# Nanobody substitutions against a bacterial DUF1905 protein

The target was a DUF1905 domain-containing protein from bacteria.

Target sequence: MKPKTYTFKAKLWIYPGNTAWHFVTINKVLAKKINDDRMEPRGGWGSIPMTVSVGDTVWDTSIFWSKDGTFLLPIKNEVRKKEGIYADDTVHVTLATRHR

Starting nanobody, numbered sequentially along the chain: EVQLVESGGGLVQAGDSLRLSCTASGRTLSDYPMAWFRQAPGKEREFVSVIIAPAGLTDYADSVRGRFSISADSAKNTVYLQMNSLKPEDTAVYYCAVARDILVLRTRDQLSDAHWGQGTQVTVSS

Predicted structure:
């Protein structure tokens, strides 16, 4: 199956907790498009595997469903350090679907 | 239907280590948020640790940080909790849980969307 790609900008934010997890939110409009583009039915569980590009860094992860109809994309520390991005920055993101 | 089975509990002395296992059946769950909670007698179930293995994310309750370590083996559909330097205060039934929404596992207000195991007893004597 041919990968589908999505490009967007989103603000980096910190999830409150004991470890400062950093996410960007994939808004409801794009989340709906990602869901609509899927060849497989959602089972109501889990994540969608993605290859992610931010600046010069490419890595594999997943996007995680939130009950408000969005997805959350974690931006791990090594990517943030390499790309010099911090909470409240706008991050330019490219997602590409991948097989599990 | 998803089912979670915990194992590895037991009776140990303060300062000892234990490793708990949680094996999922019915579906592959290693790419979902998975967590450990515990419930001591007369207390509410409390958060212990969470892993989101595909994202390389872990978190811990302050009371166990530095002593407990969560990990996953996706080939075995299993999540582990390595518990070191155990204290009598760690005595509880330990439950594993899986959820589709990561934010649910971290709040005291989770109501319905998580699947829970039956629990495994950990008893730490002084």
């Amino acid at each position: 199956m041919k990968p589908k790609t999505y490009t967007f900008k989103a603000k980096l934010w910190i999830y409150p907790g004991n470890t400062a997890w950093h996410f960007v939110t994939i808004n409801k409009v794009l989340a709906k498009k990602i869901n609509d583009d899927r060849m497989e039915p959602r089972g109501g569980w889990g994540s969608i595997p993605m290859t992610v590009s931010v600046g010069d860094t490419v890595w594999d992860t997943s996007i995680f469903w939130s009950k408000d109809g969005t997805f959350l994309l974690p931006i791990k520390n090594e990517v943030r350090k390499k790309e010099g991005i911090y909470a409240d920055d706008t991050v330019h993101v490219t997602l590409a679907t991948r097989h599990r | 239907e998803v089912q979670l089975v915990e194992s590895g509990g037991g009776l140990v002395q303060a300062g000892d280590s234990l490793r708990l296992s949680c094996t999922a059946s019915g579906r592959t769950l290693s790419d979902y948020p998975m967590a450990w909670f515990r419930q001591a007698p007369g207390k509410e179930r409390e958060f212990v640790s969470v892993i989101i293995a595909p994202a390389g994310l872990t978190d811990y309750a302050d009371s166990v940080r530095g002593r407990f370590s969560i990990s996953a083996d996706s080939a075995k559909n299993t999540v582990y909790l390595q518990m070191n330097s155990l204290k009598p205060e760690d005595t509880a039934v330990y439950y594993c849980a899986v959820a589709r929404d990561i934010l649910v596992l971290r709040t005291r207000d989770q109501l319905s969307d998580a699947h829970w195991g039956q629990g495994t007893q950990v008893t730490v004597s002084s």

No binding measurements enter this account; every structure and effect described is a prediction.

## D31R

The first candidate, D31R in CDR1, was expected to reduce affinity relative to the starting design. The binder's Asp31 had formed a salt bridge with the target's Arg100 and a backbone hydrogen bond to its Ser47. With arginine there, the complex could not be modelled reliably. Turning an attractive charge pair into two neighboring positive charges was the likely cause.

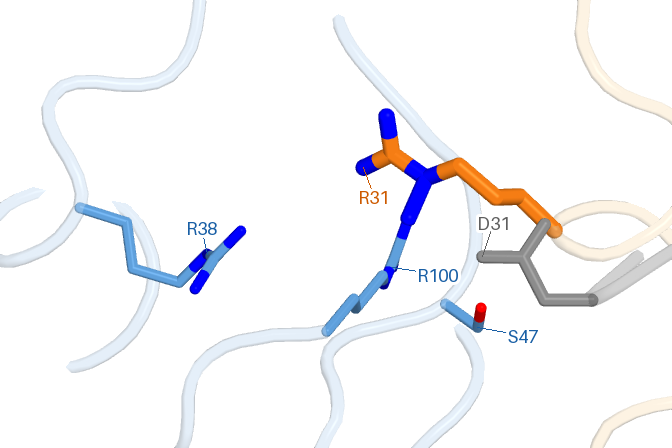
D31R near the target's Arg38, Ser47 and Arg100, with the old side chain in gray, the new one in orange and target residues in blue. In every panel, a dashed line is a polar contact in that particular model; the text follows the consensus of the predictions, so the two can differ.

## D31R and L57R

Combining D31R with L57R in CDR2 was computed to be strongly unfavorable against the starting design. The binder's Leu57 had rested on the target's Trp21 and Phe23, and again no dependable binding mode emerged. The loss was larger than with D31R alone, suggesting that a charged side chain suited this aromatic surface poorly.

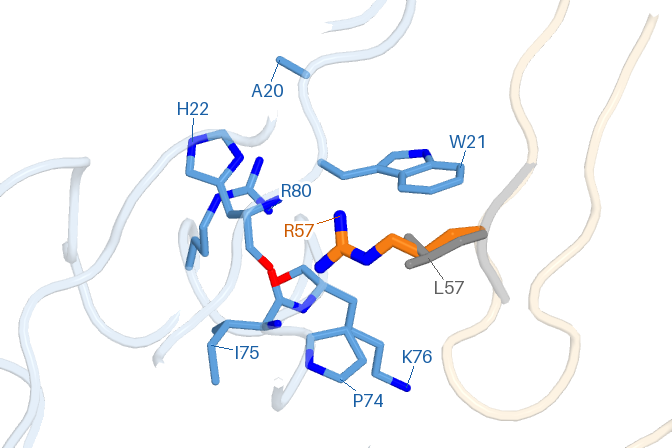
L57R, laid onto the earlier design's pose, with target residues including Trp21, Pro74, Lys76 and Arg80.

## V98T

V98T, in CDR3, was expected to hurt, so the starting design stayed ahead. Val98 had lain against the target's Trp45, whereas threonine made no consistent contact, and the binder's Asp31 lost its backbone hydrogen bond to target Ser47. Threonine is close to valine in shape but has a hydroxyl in place of a methyl, probably a poorer partner for the indole ring.

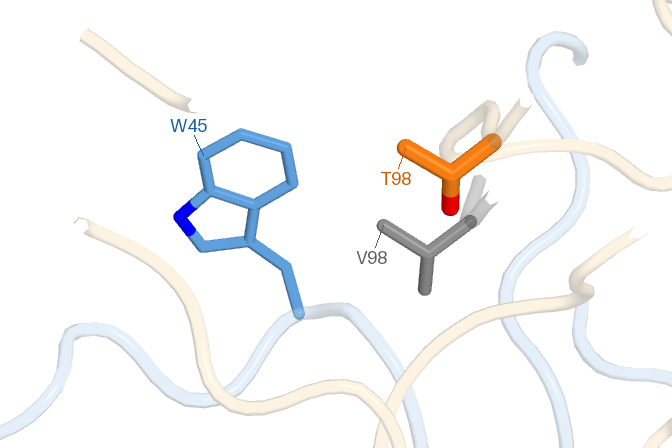
V98T beside the target's Trp45.

## L57I and D59L

The CDR2 pair L57I and D59L was expected to reduce affinity sharply from that of the starting design. Asp59 had hydrogen-bonded to the backbone of the target's Asn18 and Thr19 and to the Thr19 side chain, while also touching Trp21. Leucine cannot make those side-chain bonds, and isoleucine at 57 moved a branch closer to the main chain. The predicted arrangement was too uncertain to interpret, and neither substitution could be singled out.

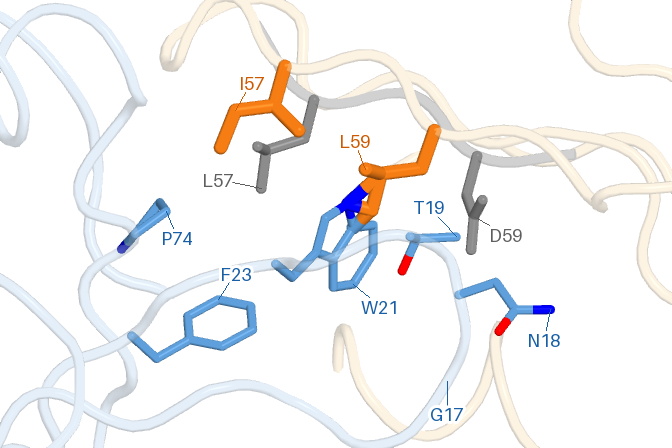
L57I and D59L with the target's Gly17, Asn18, Thr19, Trp21, Phe23 and Pro74.

## D59Y

D59Y was computed to be unfavorable, leaving the starting design in place. Tyrosine still touched the target's Thr19 and Trp21 and hydrogen-bonded to Asn18, but it did not reproduce the aspartate's bonds to the loop backbone and Thr19. The binder's framework residues Tyr60 and Arg65 also lost their hold on that loop. The ring appeared to disrupt a polar network built around a small carboxylate.

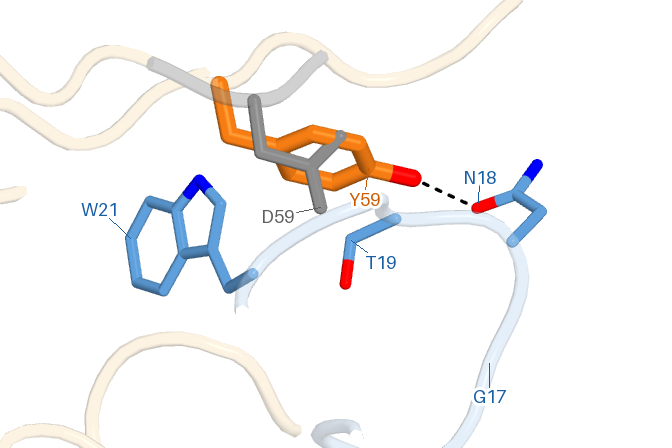
D59Y with the target's Gly17, Asn18, Thr19 and Trp21.

## I52L and P54S

Together, I52L and P54S in CDR2 were expected to enhance affinity over the starting design, and this candidate became the best design so far. Leu52 met the target's Trp21 and Phe64, as isoleucine had. Ser54 traded proline's contact with Phe64 for a hydrogen bond to Ser62, on a target strand.

Elsewhere, the binder's Ile102 gained a main-chain hydrogen bond with target Trp65, and its Asp31 settled against target Arg100, although Leu57 left target Phe23. The loop may have seated more comfortably, but this comparison could not divide the credit between the substitutions.

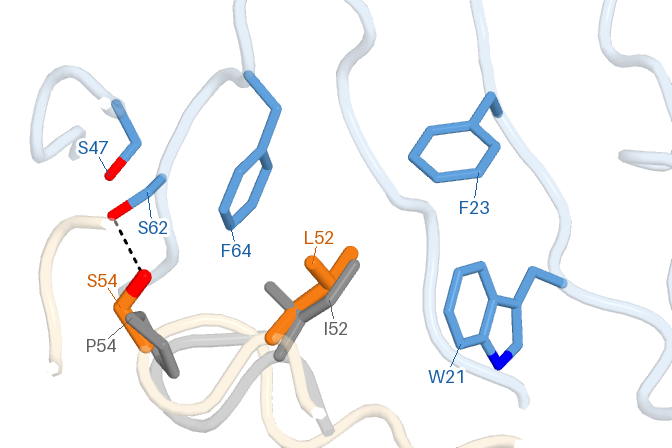
I52L and P54S with the target's Trp21, Phe23, Ser47, Ser62 and Phe64.

## L52I

Restoring isoleucine with L52I, while keeping Ser54, was expected to hurt relative to the best design so far. Residue 52 still touched the target's Trp21 and Phe64, but the binder's Ser54 lost its bond to target Ser62, and Asp31 loosened its contacts with target Ser47 and Arg100. Leucine therefore contributed in this background, perhaps because its branching let neighboring residues sit better. It was retained.

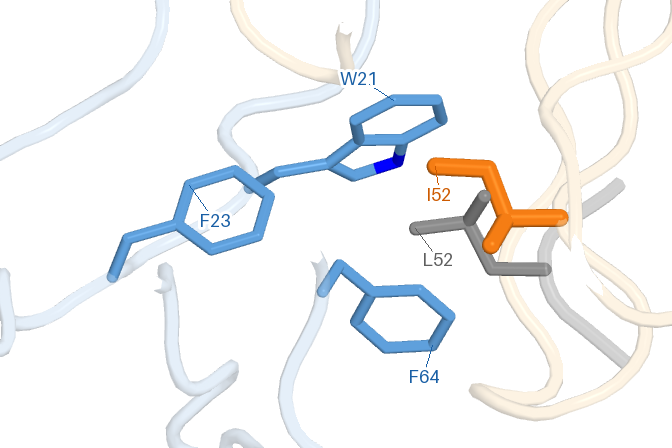
L52I among the target's Trp21, Phe23 and Phe64.

## L52M

L52M was also computed to be unfavorable compared with leucine. Methionine kept the contact with the target's Phe64 but reached Phe23 instead of Trp21, and the binder's Arg65 came away from target Asn18. Since all three residues tried at 52 were hydrophobic, the preference for leucine seemed to be a matter of shape.

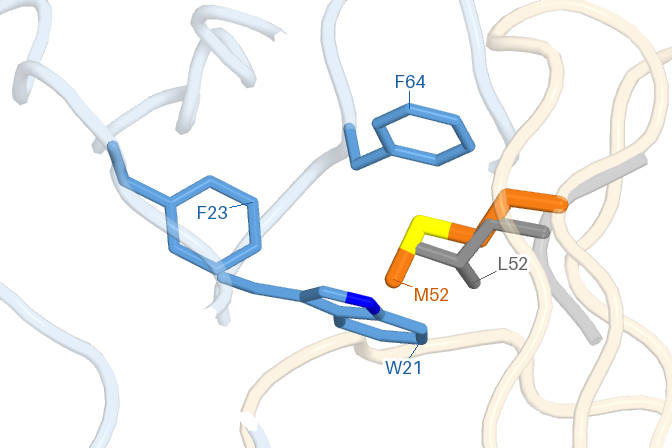
L52M among the target's Trp21, Phe23 and Phe64.

## R106G

The CDR3 substitution R106G was expected to reduce affinity and was not kept. Arg106 had lain against the target's Tyr15, which glycine only grazed, and the binder's Asp59 lost its bond to the backbone of target Asn18. The long side chain may have both covered the tyrosine and steadied the target loop that carries it.

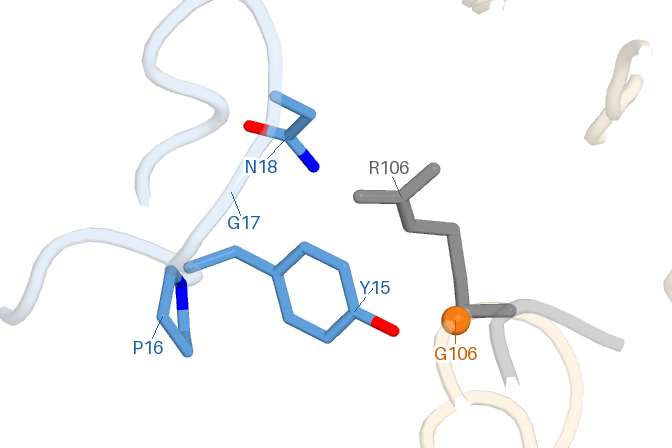
R106G with the target's Tyr15, Pro16, Gly17 and Asn18.

## D101S

D101S, also in CDR3, was expected to hurt against the best design so far. Asp101 had spanned the target's Trp65, Ser66 and Lys67, but the shorter serine did not reach Lys67. The binder's Asp31 also lost its packing against target Arg100, and Asp59 its hold on target Asn18. Either reduced reach or the missing negative charge could have accounted for the result.

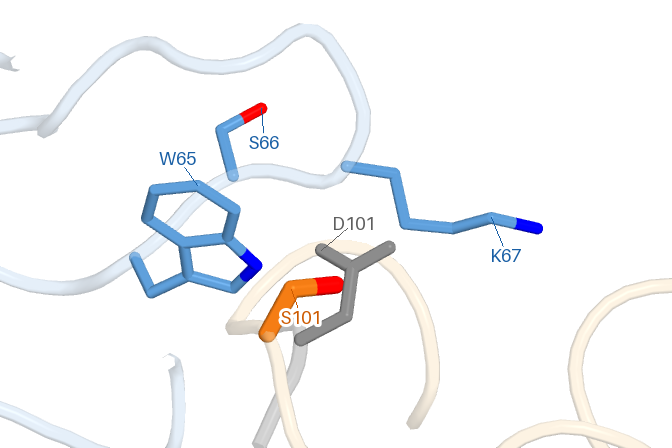
D101S beside the target's Trp65, Ser66 and Lys67.

## D101G

Removing that side chain with D101G was computed to be unfavorable, so aspartate stayed. Glycine kept only a marginal contact with the target's Trp65. The binder's Arg100 gained a main-chain hydrogen bond with target Gly46, but Leu103 came off target Tyr15. The new bond apparently did not compensate for the surface left uncovered, and glycine may also have loosened CDR3.

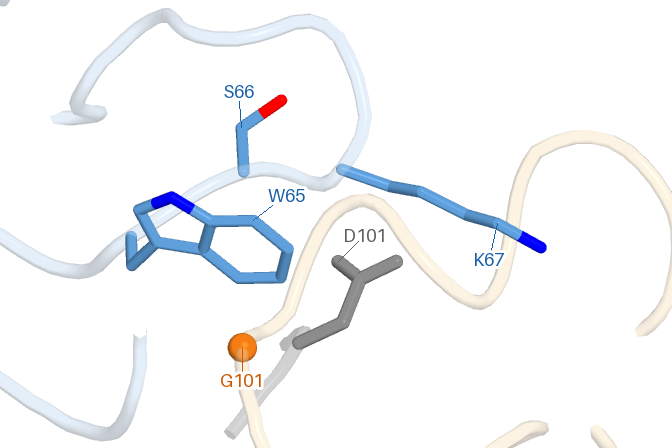
D101G beside the target's Trp65, Ser66 and Lys67.

## D59G

D59G was expected to reduce affinity relative to the best design so far. Glycine gave up the aspartate's hydrogen bonds to the target's Asn18 and Thr19 and scarcely met Thr19 or Trp21. With both a larger and a smaller residue faring worse, the position seemed to need the particular hydrogen bonding that aspartate supplied.

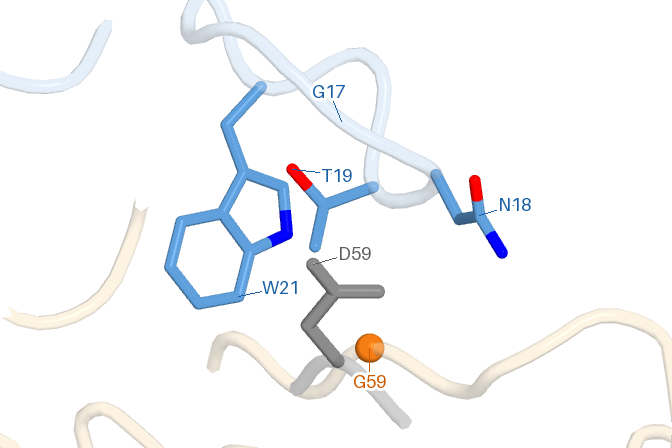
D59G with the target's Gly17, Asn18, Thr19 and Trp21.

## D31W

D31W was computed to be favorable, and it joined Leu52 and Ser54 in the best design so far. Tryptophan preserved the backbone hydrogen bonding to the target's Ser47 and lay against its Arg100. The salt bridge was gone, as was the contact between binder His115 and target Trp45.

An indole can offer arginine a broad surface and a cation–π interaction, which may have outweighed an exposed salt bridge. That reading also fitted D31R: target Arg100 appeared to accept an acidic or aromatic partner, but not another cation.

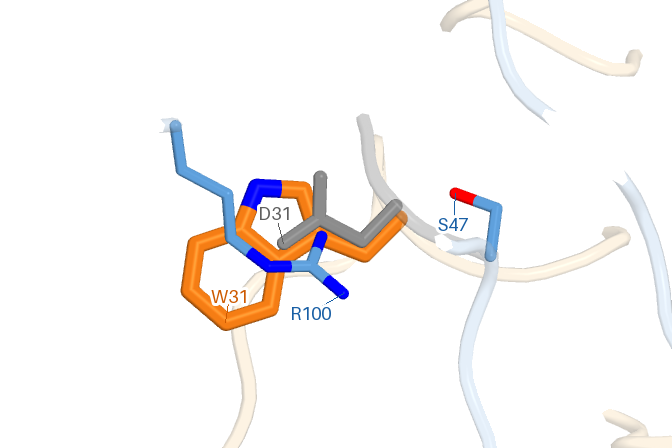
D31W with the target's Ser47 and Arg100.

## D101Y

Added to the Trp31 design, D101Y was expected to enhance affinity further and was carried forward. Tyrosine covered the target's Trp65, Ser66 and Lys67, though without the aspartate's hydrogen bond to the Lys67 backbone. The binder's Arg100 and Ile102 also lost interactions with target Trp65.

The contacts alone did not explain the gain. Set beside serine and glycine, however, tyrosine suggested that covering this patch mattered more than carrying a negative charge.

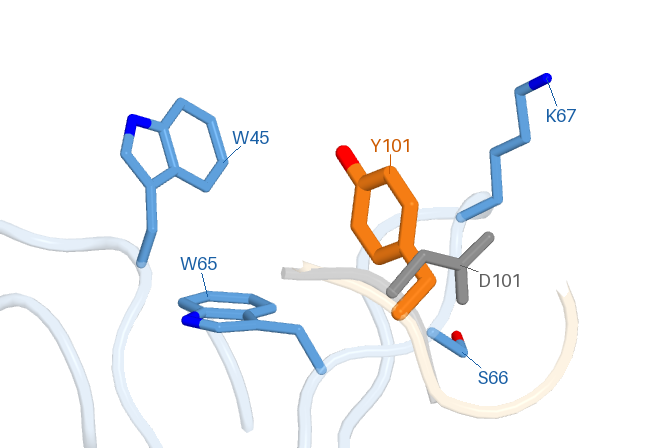
D101Y with the target's Trp45, Trp65, Ser66 and Lys67.

## I102V

I102V, in CDR3, was computed to be roughly neutral, and the best design so far kept isoleucine. Ile102 had touched the target's Phe23, Phe64 and Leu72. Valine, one carbon smaller, lost Phe23 but made a main-chain hydrogen bond with target Trp65, and the two changes may have offset each other.

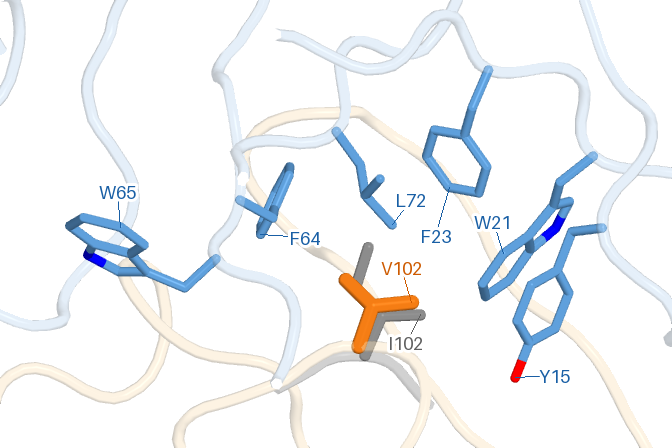
I102V with the target's Tyr15, Trp21, Phe23, Phe64, Trp65 and Leu72.

## I102V and R106I

Pairing I102V with R106I was expected to hurt relative to the best design so far. Val102 again missed the target's Phe23, while Ile106 touched its Tyr15 and Trp21, and the binder's Leu103 reached target Leu72. Against those hydrophobic gains, the binder's Asp59 lost hydrogen bonds to target Asn18 and Thr19. Because valine alone had been neutral, R106I or the combination was the likelier cause.

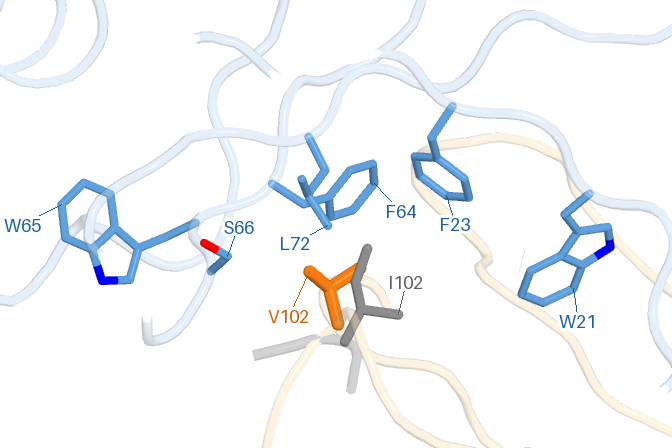
I102V with the target's Trp21, Phe23, Phe64, Trp65, Ser66 and Leu72.

## R106I

On its own, R106I was computed to be unfavorable and was not adopted. Isoleucine kept the contact with the target's Tyr15, and the binder's Pro33, Ile102 and Leu103 gained interactions with target Phe64, Trp65 and Leu72, respectively. However, the binder's Asp59 and Tyr60 both lost their bonds to target Asn18. Every replacement of Arg106 had weakened the hold on Asn18, suggesting that arginine supported that polar network indirectly.

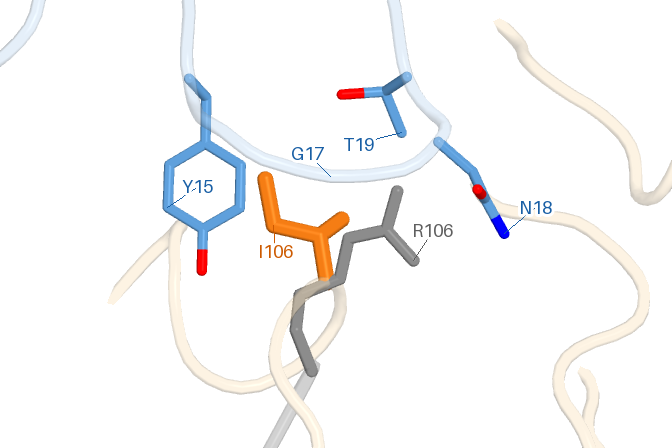
R106I with the target's Tyr15, Gly17, Asn18 and Thr19.

## The design with D31W, I52L, P54S and D101Y

The best design overall carried these four substitutions. It was expected to bind far more strongly than the starting nanobody, and its interface was modelled with confidence.

Final sequence: EVQLVESGGGLVQAGDSLRLSCTASGRTLSWYPMAWFRQAPGKEREFVSVILASAGLTDYADSVRGRFSISADSAKNTVYLQMNSLKPEDTAVYYCAVARYILVLRTRDQLSDAHWGQGTQVTVSS

In this model, the binder's Ser54 hydrogen-bonded to both Ser47 and Ser62 of the target, and its Asp113 formed a salt bridge with target Lys67.

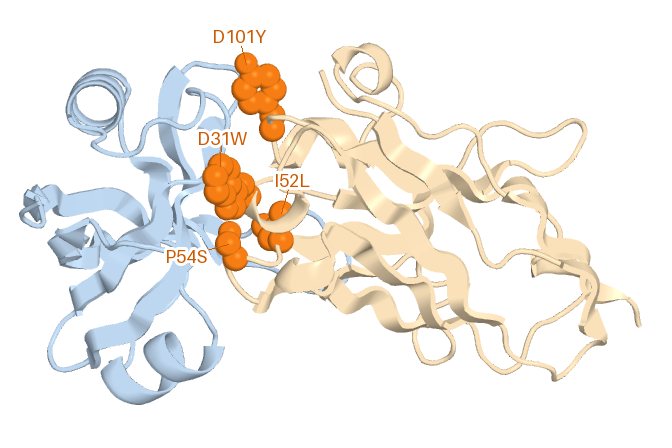
The whole final complex, with the target in pale blue, the binder in pale orange and the side chains that differ from the start as orange spheres.

## What this target wants from a binder

The predictions favored well-fitted hydrophobic side chains over the target's Trp21, Phe23, Phe64 and Leu72. That meant leucine at binder position 52, leucine retained at 57, and isoleucine or valine at 102. Serine at 54 supplied a neighboring hydrogen bond, although its benefit was never isolated. Aromatic residues were favored at two other sites: tryptophan at 31 against target Arg100, and tyrosine at 101 across target Trp65, Ser66 and Lys67.

At the target's Asn18–Thr19 loop, the predictions favored keeping the binder's polar network of Asp59, Tyr60 and Arg65, with Arg106 nearby on target Tyr15. They disfavored arginine at 31 and probably at 57, threonine for valine at 98, very small residues at 101, and every replacement tried at 59 or 106. Extra hydrophobic contact was not expected to help when it came at the cost of the hydrogen bonds to that loop.